# Residue swaps in an antibody Fv against a Snodgrassella cytoplasmic protein

Target sequence: MKYYFNYTNEQVYAFESAELAEKWVEENPDLNISLRELTEDEKDRHLHPEKYLPDAEKLALKRSGTFNLSRCQFLTMTELDLGKDKDALMAVVTENYQGKTLVKLRNYIRESQVFSLDNDELWQFLTVTLNVEPDKLFSMWEEAKSNY

Starting Fv: VH: DVQLQESGPSLVKPSQTLSLTCSVTGDGQNFLFWSWIRKFPGNRLEYMGYVSSSGRTYYNPSLKSRISITRDTSKNQYYLDLNSVTTEDTATYYCANGALLYWGQGTLVTVSA VL: DIVLTQSPATLSVTPGNSVSLSCRASQSVSKSFHWYQQKSHESPRLLIKYATQSVSGIPSRFSGSGSGTDFTLSINSVETEDFGMYFCQQLYTRLLTFGGGTKLEIK

Modelled complex:
């Protein structure tokens, strides 16, 4: 499969051979006669755009793509890996948050049956307040899902 | 970046064959079609035709019996042969990619006895 | 053959003023259409590709509009380096054709 940049519409086209691409151009004169084969770097960017996202967007995709934990899995993880049972977590929440954020985070931890890394209050609590590095947090989440 | 460079004689006698070479360097070597264009004294431009990487061709009907455009993809070179030239073929000759997005610097060919 | 008719043949302008150059095709060429500048002893310089698309390295004062048969090249606030020949070109058919040119000159 060969990949070509079409200068008329700035899109990428794929053909099984250069001869097929040439024939297509000759049969479609109102579109253009300029195709250039992609370089290996351009082909990689086209086929794997996720590798080239800004770091913030890569993180957002990874957060949203991570499976959820049950309440049991989450609380077991925080106790085993962070040394904080439910009461210790609530103490940290009460000491470090106020207002709407406190209410949202407190009720989420207290009442939720499903825990997601895509929840911004939970993410901030784990990564900033509890100072867990994101890569470590993803590893802890995976361990909890598989074993707890 | 693509760079195109025309080469060949600057003077050709009437009735002879004008032969020019286009040498292509840089990333633009991957274009599928390559074109020849000429500019007459008095600023009139004329499209002469193209050749593809696989050797497909198209020629301006006004030149069809006299023109041949060929390629050697192993050298990244494209060739123009114009037979039976007259003084009316005096022009600056350019090579370009098929859509004329990139042009060579041009070479003046004078047809004179 | 698709005939491209450029007007005016000569356009005199004081630097700092804006101008528009016209090109009319004898039949529709959709957006398969380019604008070039050519100064003495130089190769053509692509200014606008596919009727309206910008070209890397070309000042933003150059813009193109149109589709089908009527095309316009606009130059906002003409600078002294802009003087020279301008021509249009269609690539809707395999027989590419060019306009006769517009000379942009000072005054």

The target is a cytoplasmic protein from Snodgrassella, or possibly one domain of it. The site includes an acidic helix face bearing Glu22, Val25 and Glu26, a loop running from Ile33 to Thr39, and a patch around Tyr7, Thr8 and Glu10.

Binder residues are marked HC (heavy chain) or LC (light chain), and unmarked residues belong to the target. Numbering is sequential along each chain. All structures and outcomes here are computed predictions, and none is a measurement.

## Round 1: HC F33Y and LC K49R

HC Phe33, in CDR-H1, rests against Glu22, Val25 and Glu26, while framework residue LC Lys49 only grazes Tyr7 and Glu10. The predicted effect of the pair on binding, judged against the starting design, is an improvement, and the variant becomes the baseline.

HC Tyr33 hydrogen-bonds to the Glu22 backbone and lies against Glu22, Val25 and Ile33. LC Arg49 forms a salt bridge with Glu10. The added hydroxyl and the longer cation may outweigh the hydrogen bonds lost from HC Tyr50, HC Ser53 and HC Asn97, though their contributions cannot be separated.

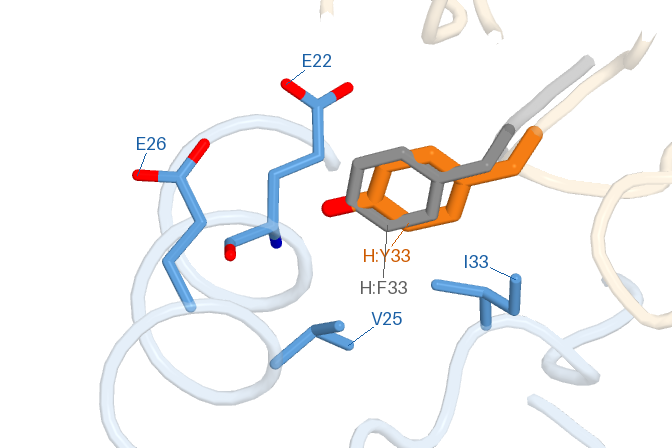
HC F33Y beside Glu22, Val25, Glu26 and Ile33, with the old side chain gray, the new one orange and target residues blue. Throughout, dashed lines are the polar contacts of just the one model drawn; a bond that most other predictions lack is treated as absent in the text.

## Round 2: HC F31I and LC Y50W

HC Phe31 in CDR-H1 contacts Tyr7 and Arg36, and LC Tyr50 in CDR-L2 contacts Tyr7 and Thr8. Under these swaps, predicted affinity goes down sharply, and the baseline stands.

The variant cannot be placed on the target with confidence. Both swaps alter rings next to Tyr7, so a branched isoleucine, a bulkier indole or both may fit that patch poorly.

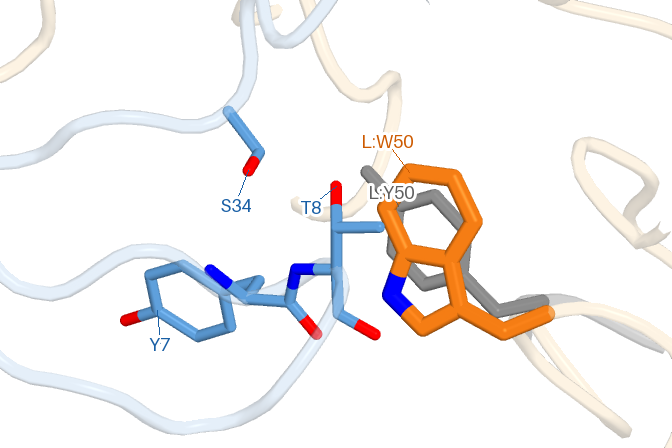
LC Y50W, overlaid on the baseline pose, near Tyr7, Thr8 and Ser34.

## Round 3: HC Y58F and LC S32G

HC Tyr58 in CDR-H2 has no consistent target contact, and LC Ser32 in CDR-L1 just brushes Asp30. The variant's predicted affinity decreases, and neither swap is kept.

Neither new residue engages the target steadily, so contacts explain little. Glycine might make CDR-L1 more flexible.

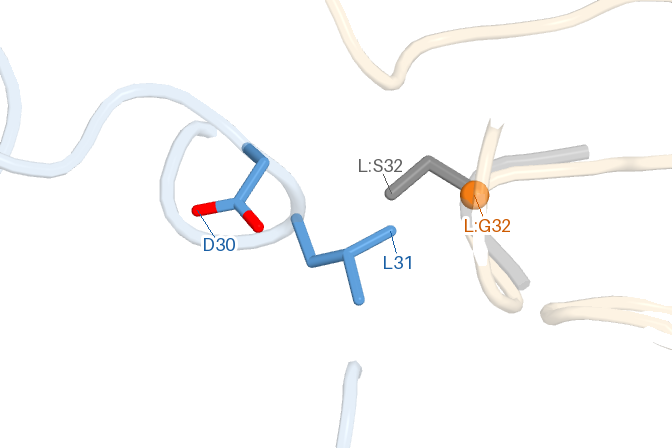
LC S32G near Asp30 and Leu31.

## Round 4: HC F31Y with LC Y50F, Q53W and Y92K

HC Phe31 and LC Tyr50 both touch Tyr7. LC Gln53 hydrogen-bonds to the Thr8 backbone, and LC Tyr92 in CDR-L3 leans on Asp30. The computed effect on binding, judged against the baseline, is a large reduction, and the set is dropped.

No reliable binding geometry emerges. Replacing the amide of LC Gln53 with a large ring could cost its backbone bond, but any of the four swaps may be responsible.

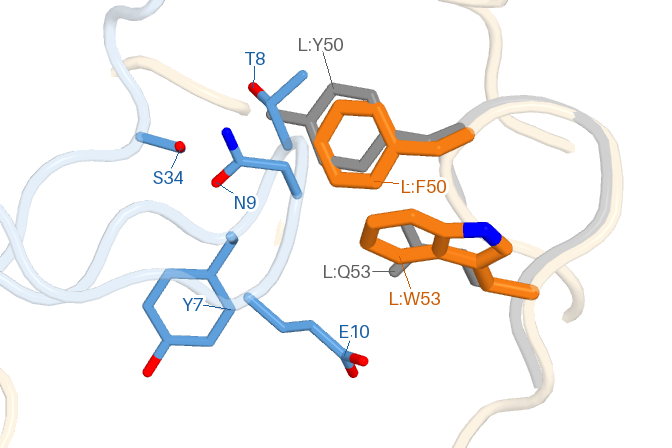
LC Y50F and Q53W, superimposed on the baseline pose, beside Tyr7, Thr8, Asn9 and Glu10.

## Round 5: HC L32M and G98L

HC Leu32 nestles among Tyr4, Ala18 and Leu35 and pairs its backbone with that of Leu35. HC Gly98 in CDR-H3 makes only glancing contact with Ile33. Under these swaps, expected affinity goes down steeply, leaving the baseline in place.

The modelled complex is too uncertain to assign contacts. Flexible methionine may fill the hydrophobic niche less well, or there may be no room for a side chain at HC position 98.

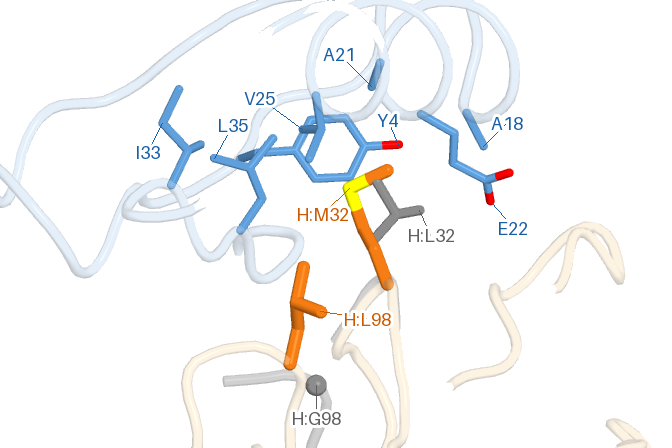
HC L32M and G98L with Tyr4, Ala18, Ile33 and Leu35.

## Round 6: HC Y33F and L101I with LC F33L and R49K

Two swaps reverse round 1, at HC Tyr33 (bonded to the Glu22 backbone) and LC Arg49 (paired with Glu10). HC Leu101 in CDR-H3 touches Tyr7, and LC Phe33 has no regular target contact. This variant's modelled affinity decreases, so the baseline is retained.

That backbone bond and the salt bridge disappear, although HC Tyr50 and HC Ser53 regain their hydrogen bonds. HC Ile101 still meets Tyr7, and LC Leu33 remains unengaged. Undoing round 1 is the likeliest cause, but the other swaps could contribute.

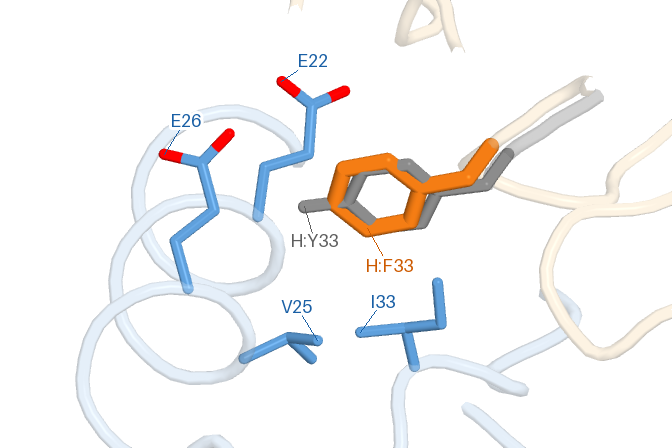
HC Y33F beside Glu22, Val25, Glu26 and Ile33.

## Round 7: HC N30R, S54N and Y102Q with LC Y50A

HC Asn30 pairs backbone to backbone with Glu37, and HC Ser54 hydrogen-bonds to Glu22. HC Tyr102 skims Tyr7, while LC Tyr50 lies against Tyr7 and Thr8. The predicted effect on binding, relative to the baseline, is a large reduction, and nothing is carried forward.

The variant has no dependable pose. Alanine removes the LC Tyr50 ring, a plausible cause given that rounds 2 and 4 also alter this residue, though never alone.

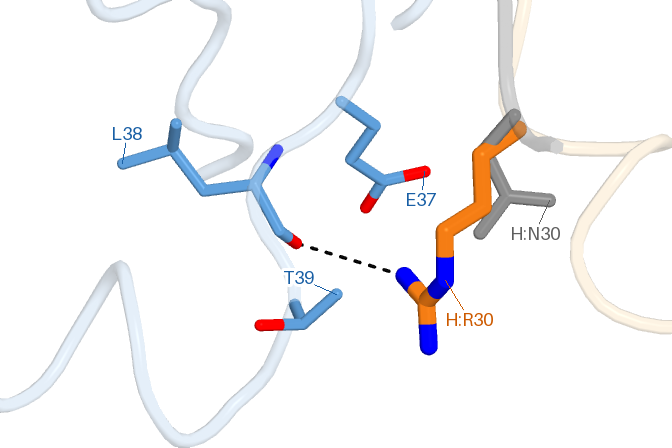
HC N30R near Glu37, Leu38 and Thr39.

## Round 8: HC Y33F with LC S32Y, R49G and Y92W

HC Tyr33 bonds to the Glu22 backbone and LC Arg49 to Glu10. LC Tyr92 rests on Asp30, which LC Ser32 scarcely reaches. Under these swaps, computed affinity goes down markedly, and the baseline is unchanged.

The position of the Fv becomes uncertain. Removing polar groups while placing larger rings near Asp30 may combine lost bonds with crowding.

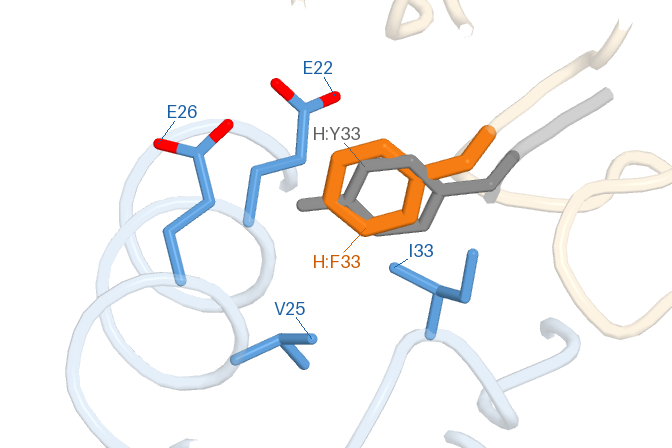
HC Y33F with Glu22, Val25, Glu26 and Ile33 around it.

## Round 9: HC F31M and LC Y50R

HC Phe31 lies against Tyr7 and Arg36, and LC Tyr50 against Tyr7 and Thr8. The variant's predicted affinity decreases greatly, and both swaps are discarded.

Again no trustworthy pose results. Aromatic replacements at these positions also accompany large losses in rounds 2 and 4, so the particular side chain may matter beyond its being aromatic.

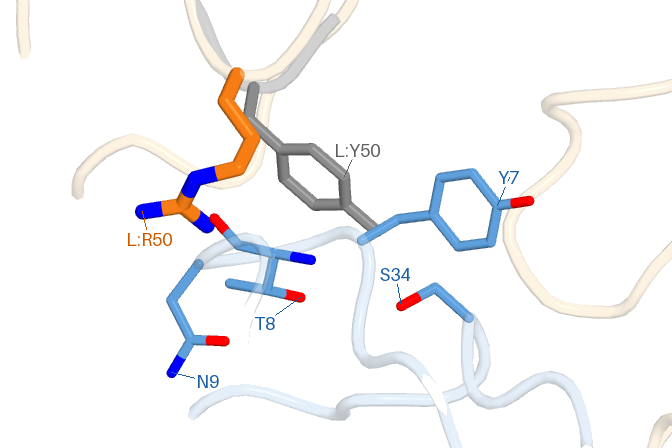
LC Y50R, placed on the baseline pose, near Tyr7, Thr8, Asn9 and Ser34.

## Round 10: HC D27I and S53K

HC Asp27 in CDR-H1 has no stable target contact, and HC Ser53 in CDR-H2 lightly touches Glu22. The predicted effect on binding, judged against the baseline, is an improvement, and both swaps are adopted.

HC Ile27 packs against Arg36 and Thr39. HC Asn30 gains contact with Arg36 and a further hydrogen bond to the Glu37 backbone, while HC Leu32 loses its backbone bond to Leu35. HC Lys53 bonds to Glu22 through its own backbone, with no salt bridge. Broader packing on the target loop may help, as may a more positive charge facing an acidic site.

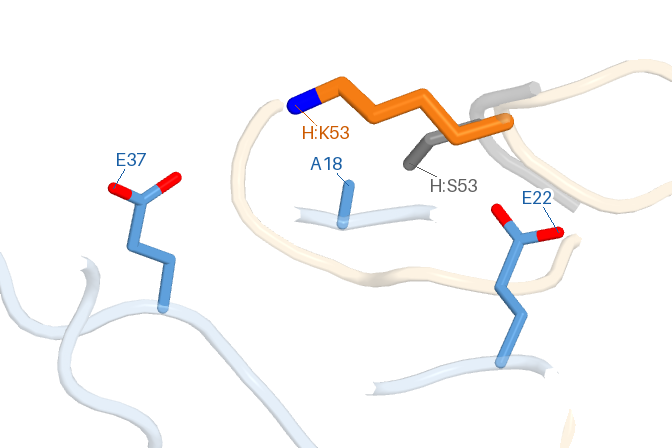
HC S53K near Ala18, Glu22 and Glu37.

## Round 11: HC Q29K with LC R49K, T52S and L96F

LC Arg49 contacts Tyr7 and forms a salt bridge with Glu10. HC Gln29, LC Thr52 and LC Leu96 have no persistent contacts with the target. Under these swaps, predicted affinity goes up, and this variant is the new baseline.

LC Lys49 gives up the salt bridge, LC Phe96 just reaches Ile33, and the other two remain unengaged. Elsewhere, HC Leu32 recovers its backbone bond to Leu35, HC Tyr102 settles against Tyr7, and LC Tyr50 hydrogen-bonds to Thr8. The benefit may therefore come from a shift in how the Fv sits. The Glu10 bridge appears dispensable, which points tentatively to HC Tyr33 as the useful change in round 1.

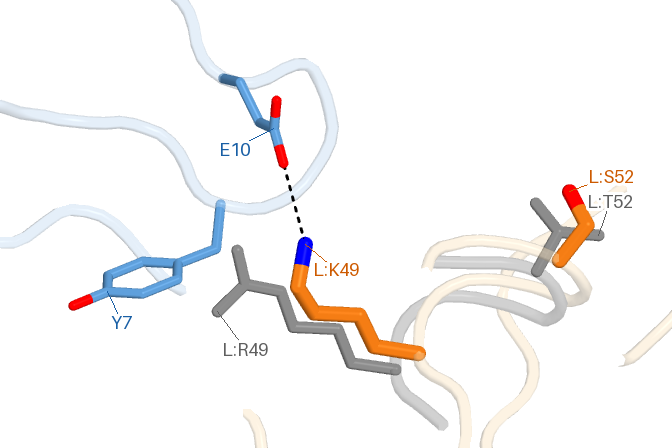
LC R49K and T52S with Tyr7 and Glu10.

## Round 12: HC F31L and Y33H

HC Phe31 rests on Arg36. HC Tyr33 contacts Glu22, Val25 and Ile33 and hydrogen-bonds to Glu26 and the Glu22 backbone. The variant's expected affinity decreases, and the baseline stays.

HC Leu31 makes only marginal contacts, and HC Asn30 loses its packing on Arg36. HC His33 keeps the Glu26 bond but loses Val25 and the backbone bond. The smaller side chains probably fill the site less well, and a salt bridge gained between HC Arg56 and Glu26 does not appear to compensate.

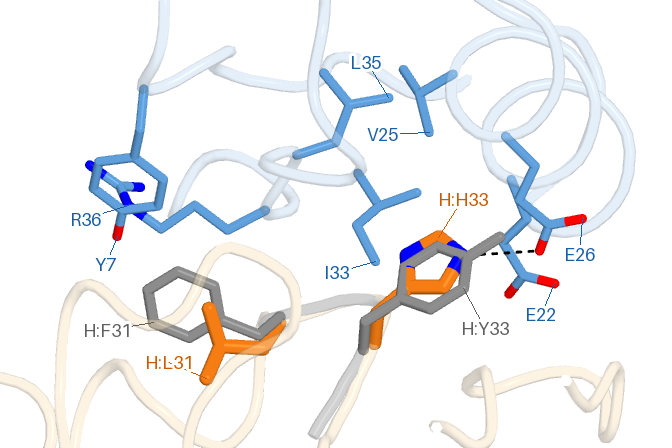
HC Y33H and F31L with Tyr7, Glu22, Val25, Glu26, Ile33 and Arg36.

## Round 13: HC S54T and LC S32G

HC Ser54 bonds to Glu22 through both backbone and side chain, and LC Ser32 grazes Asp30. The computed effect on binding, compared with the baseline, is a reduction, and the pair is set aside.

HC Thr54 keeps those bonds and adds packing on Ala18, Glu19 and Glu22. LC Gly32 brushes Leu31, and LC Arg94 loses its packing on Pro29. Contacts are mostly gained, so they do not explain the result. LC S32G also features in round 3, making it a suspect, though it is never isolated.

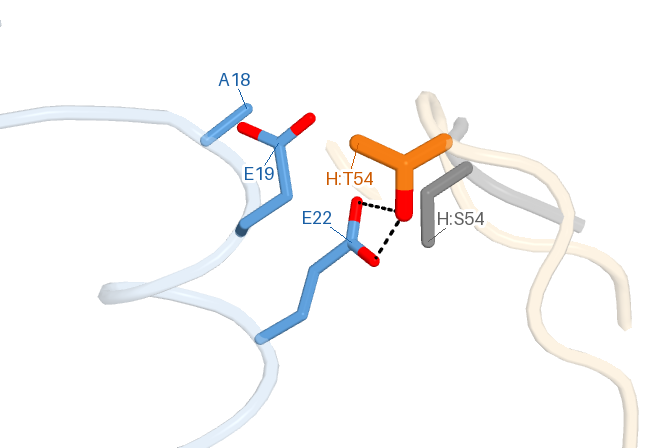
HC S54T beside Ala18, Glu19 and Glu22.

## Round 14: HC S52N and R56K

Both CDR-H2 residues hold Glu22, HC Ser52 by a hydrogen bond and HC Arg56 by a salt bridge. Under these swaps, modelled affinity goes down, and neither is kept.

HC Asn52 hardly engages the helix, and HC Lys56 pairs with Glu26 instead. HC Leu32 and HC Tyr33 lose their packing on Glu22, and the backbone bond to Leu35 is lost. A loosened network around Glu22 is the likely cause.

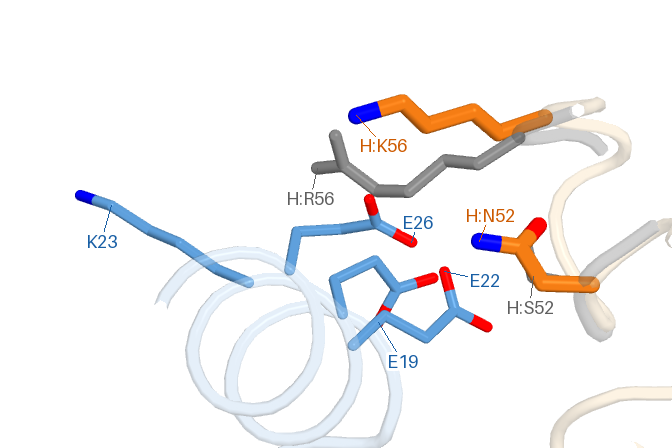
HC R56K and S52N with Glu19, Glu22, Lys23 and Glu26.

## The resulting design

The best design is the round 11 variant, carrying HC D27I, Q29K, F33Y and S53K with LC T52S and L96F. LC position 49 is lysine again. It is predicted to bind far better than the starting Fv, with moderate confidence in the modelled interface.

Final Fv: VH: DVQLQESGPSLVKPSQTLSLTCSVTGIGKNFLYWSWIRKFPGNRLEYMGYVSKSGRTYYNPSLKSRISITRDTSKNQYYLDLNSVTTEDTATYYCANGALLYWGQGTLVTVSA VL: DIVLTQSPATLSVTPGNSVSLSCRASQSVSKSFHWYQQKSHESPRLLIKYASQSVSGIPSRFSGSGSGTDFTLSINSVETEDFGMYFCQQLYTRLFTFGGGTKLEIK

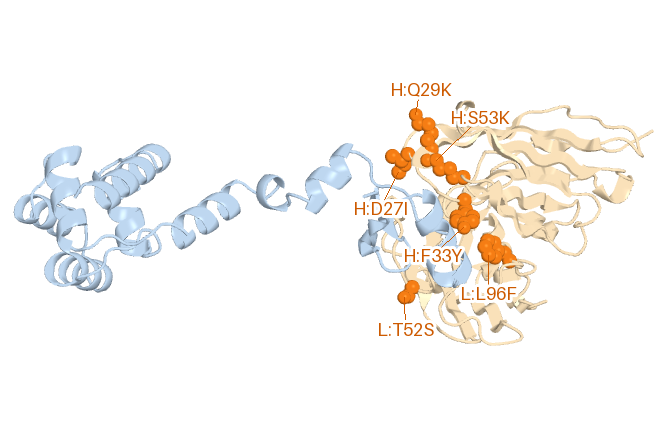
The whole final complex, with the target pale blue, the binder pale orange and side chains that differ from the start as orange spheres.

## What this target wants from a binder

On the acidic helix, the predictions favor hydrogen-bond donors gathered around Glu22 and Glu26. These include small serines at HC 52 and 54, arginine at HC 56, and tyrosine at HC 33, whose ring also covers Val25 and Ile33. HC Tyr50 and LC Arg94 give Glu26 further partners.

Along the Ile33 to Thr39 loop, they favor hydrophobic packing from HC Ile27, HC Phe31 and HC Leu32, with backbone pairing from HC Asn30 and HC Leu32. At Tyr7 and Thr8, they favor keeping LC Tyr50, LC Gln53, HC Leu101 and HC Tyr102. A salt bridge to Glu10 seems optional.

The predictions disfavor variants that replace LC Tyr50 or HC Phe31, remove the HC Tyr33 hydroxyl, disturb the Glu22 network, put glycine at LC 32, or combine HC L32M with bulk at HC 98. Because every round changes several residues, each of these single-position preferences is an inference.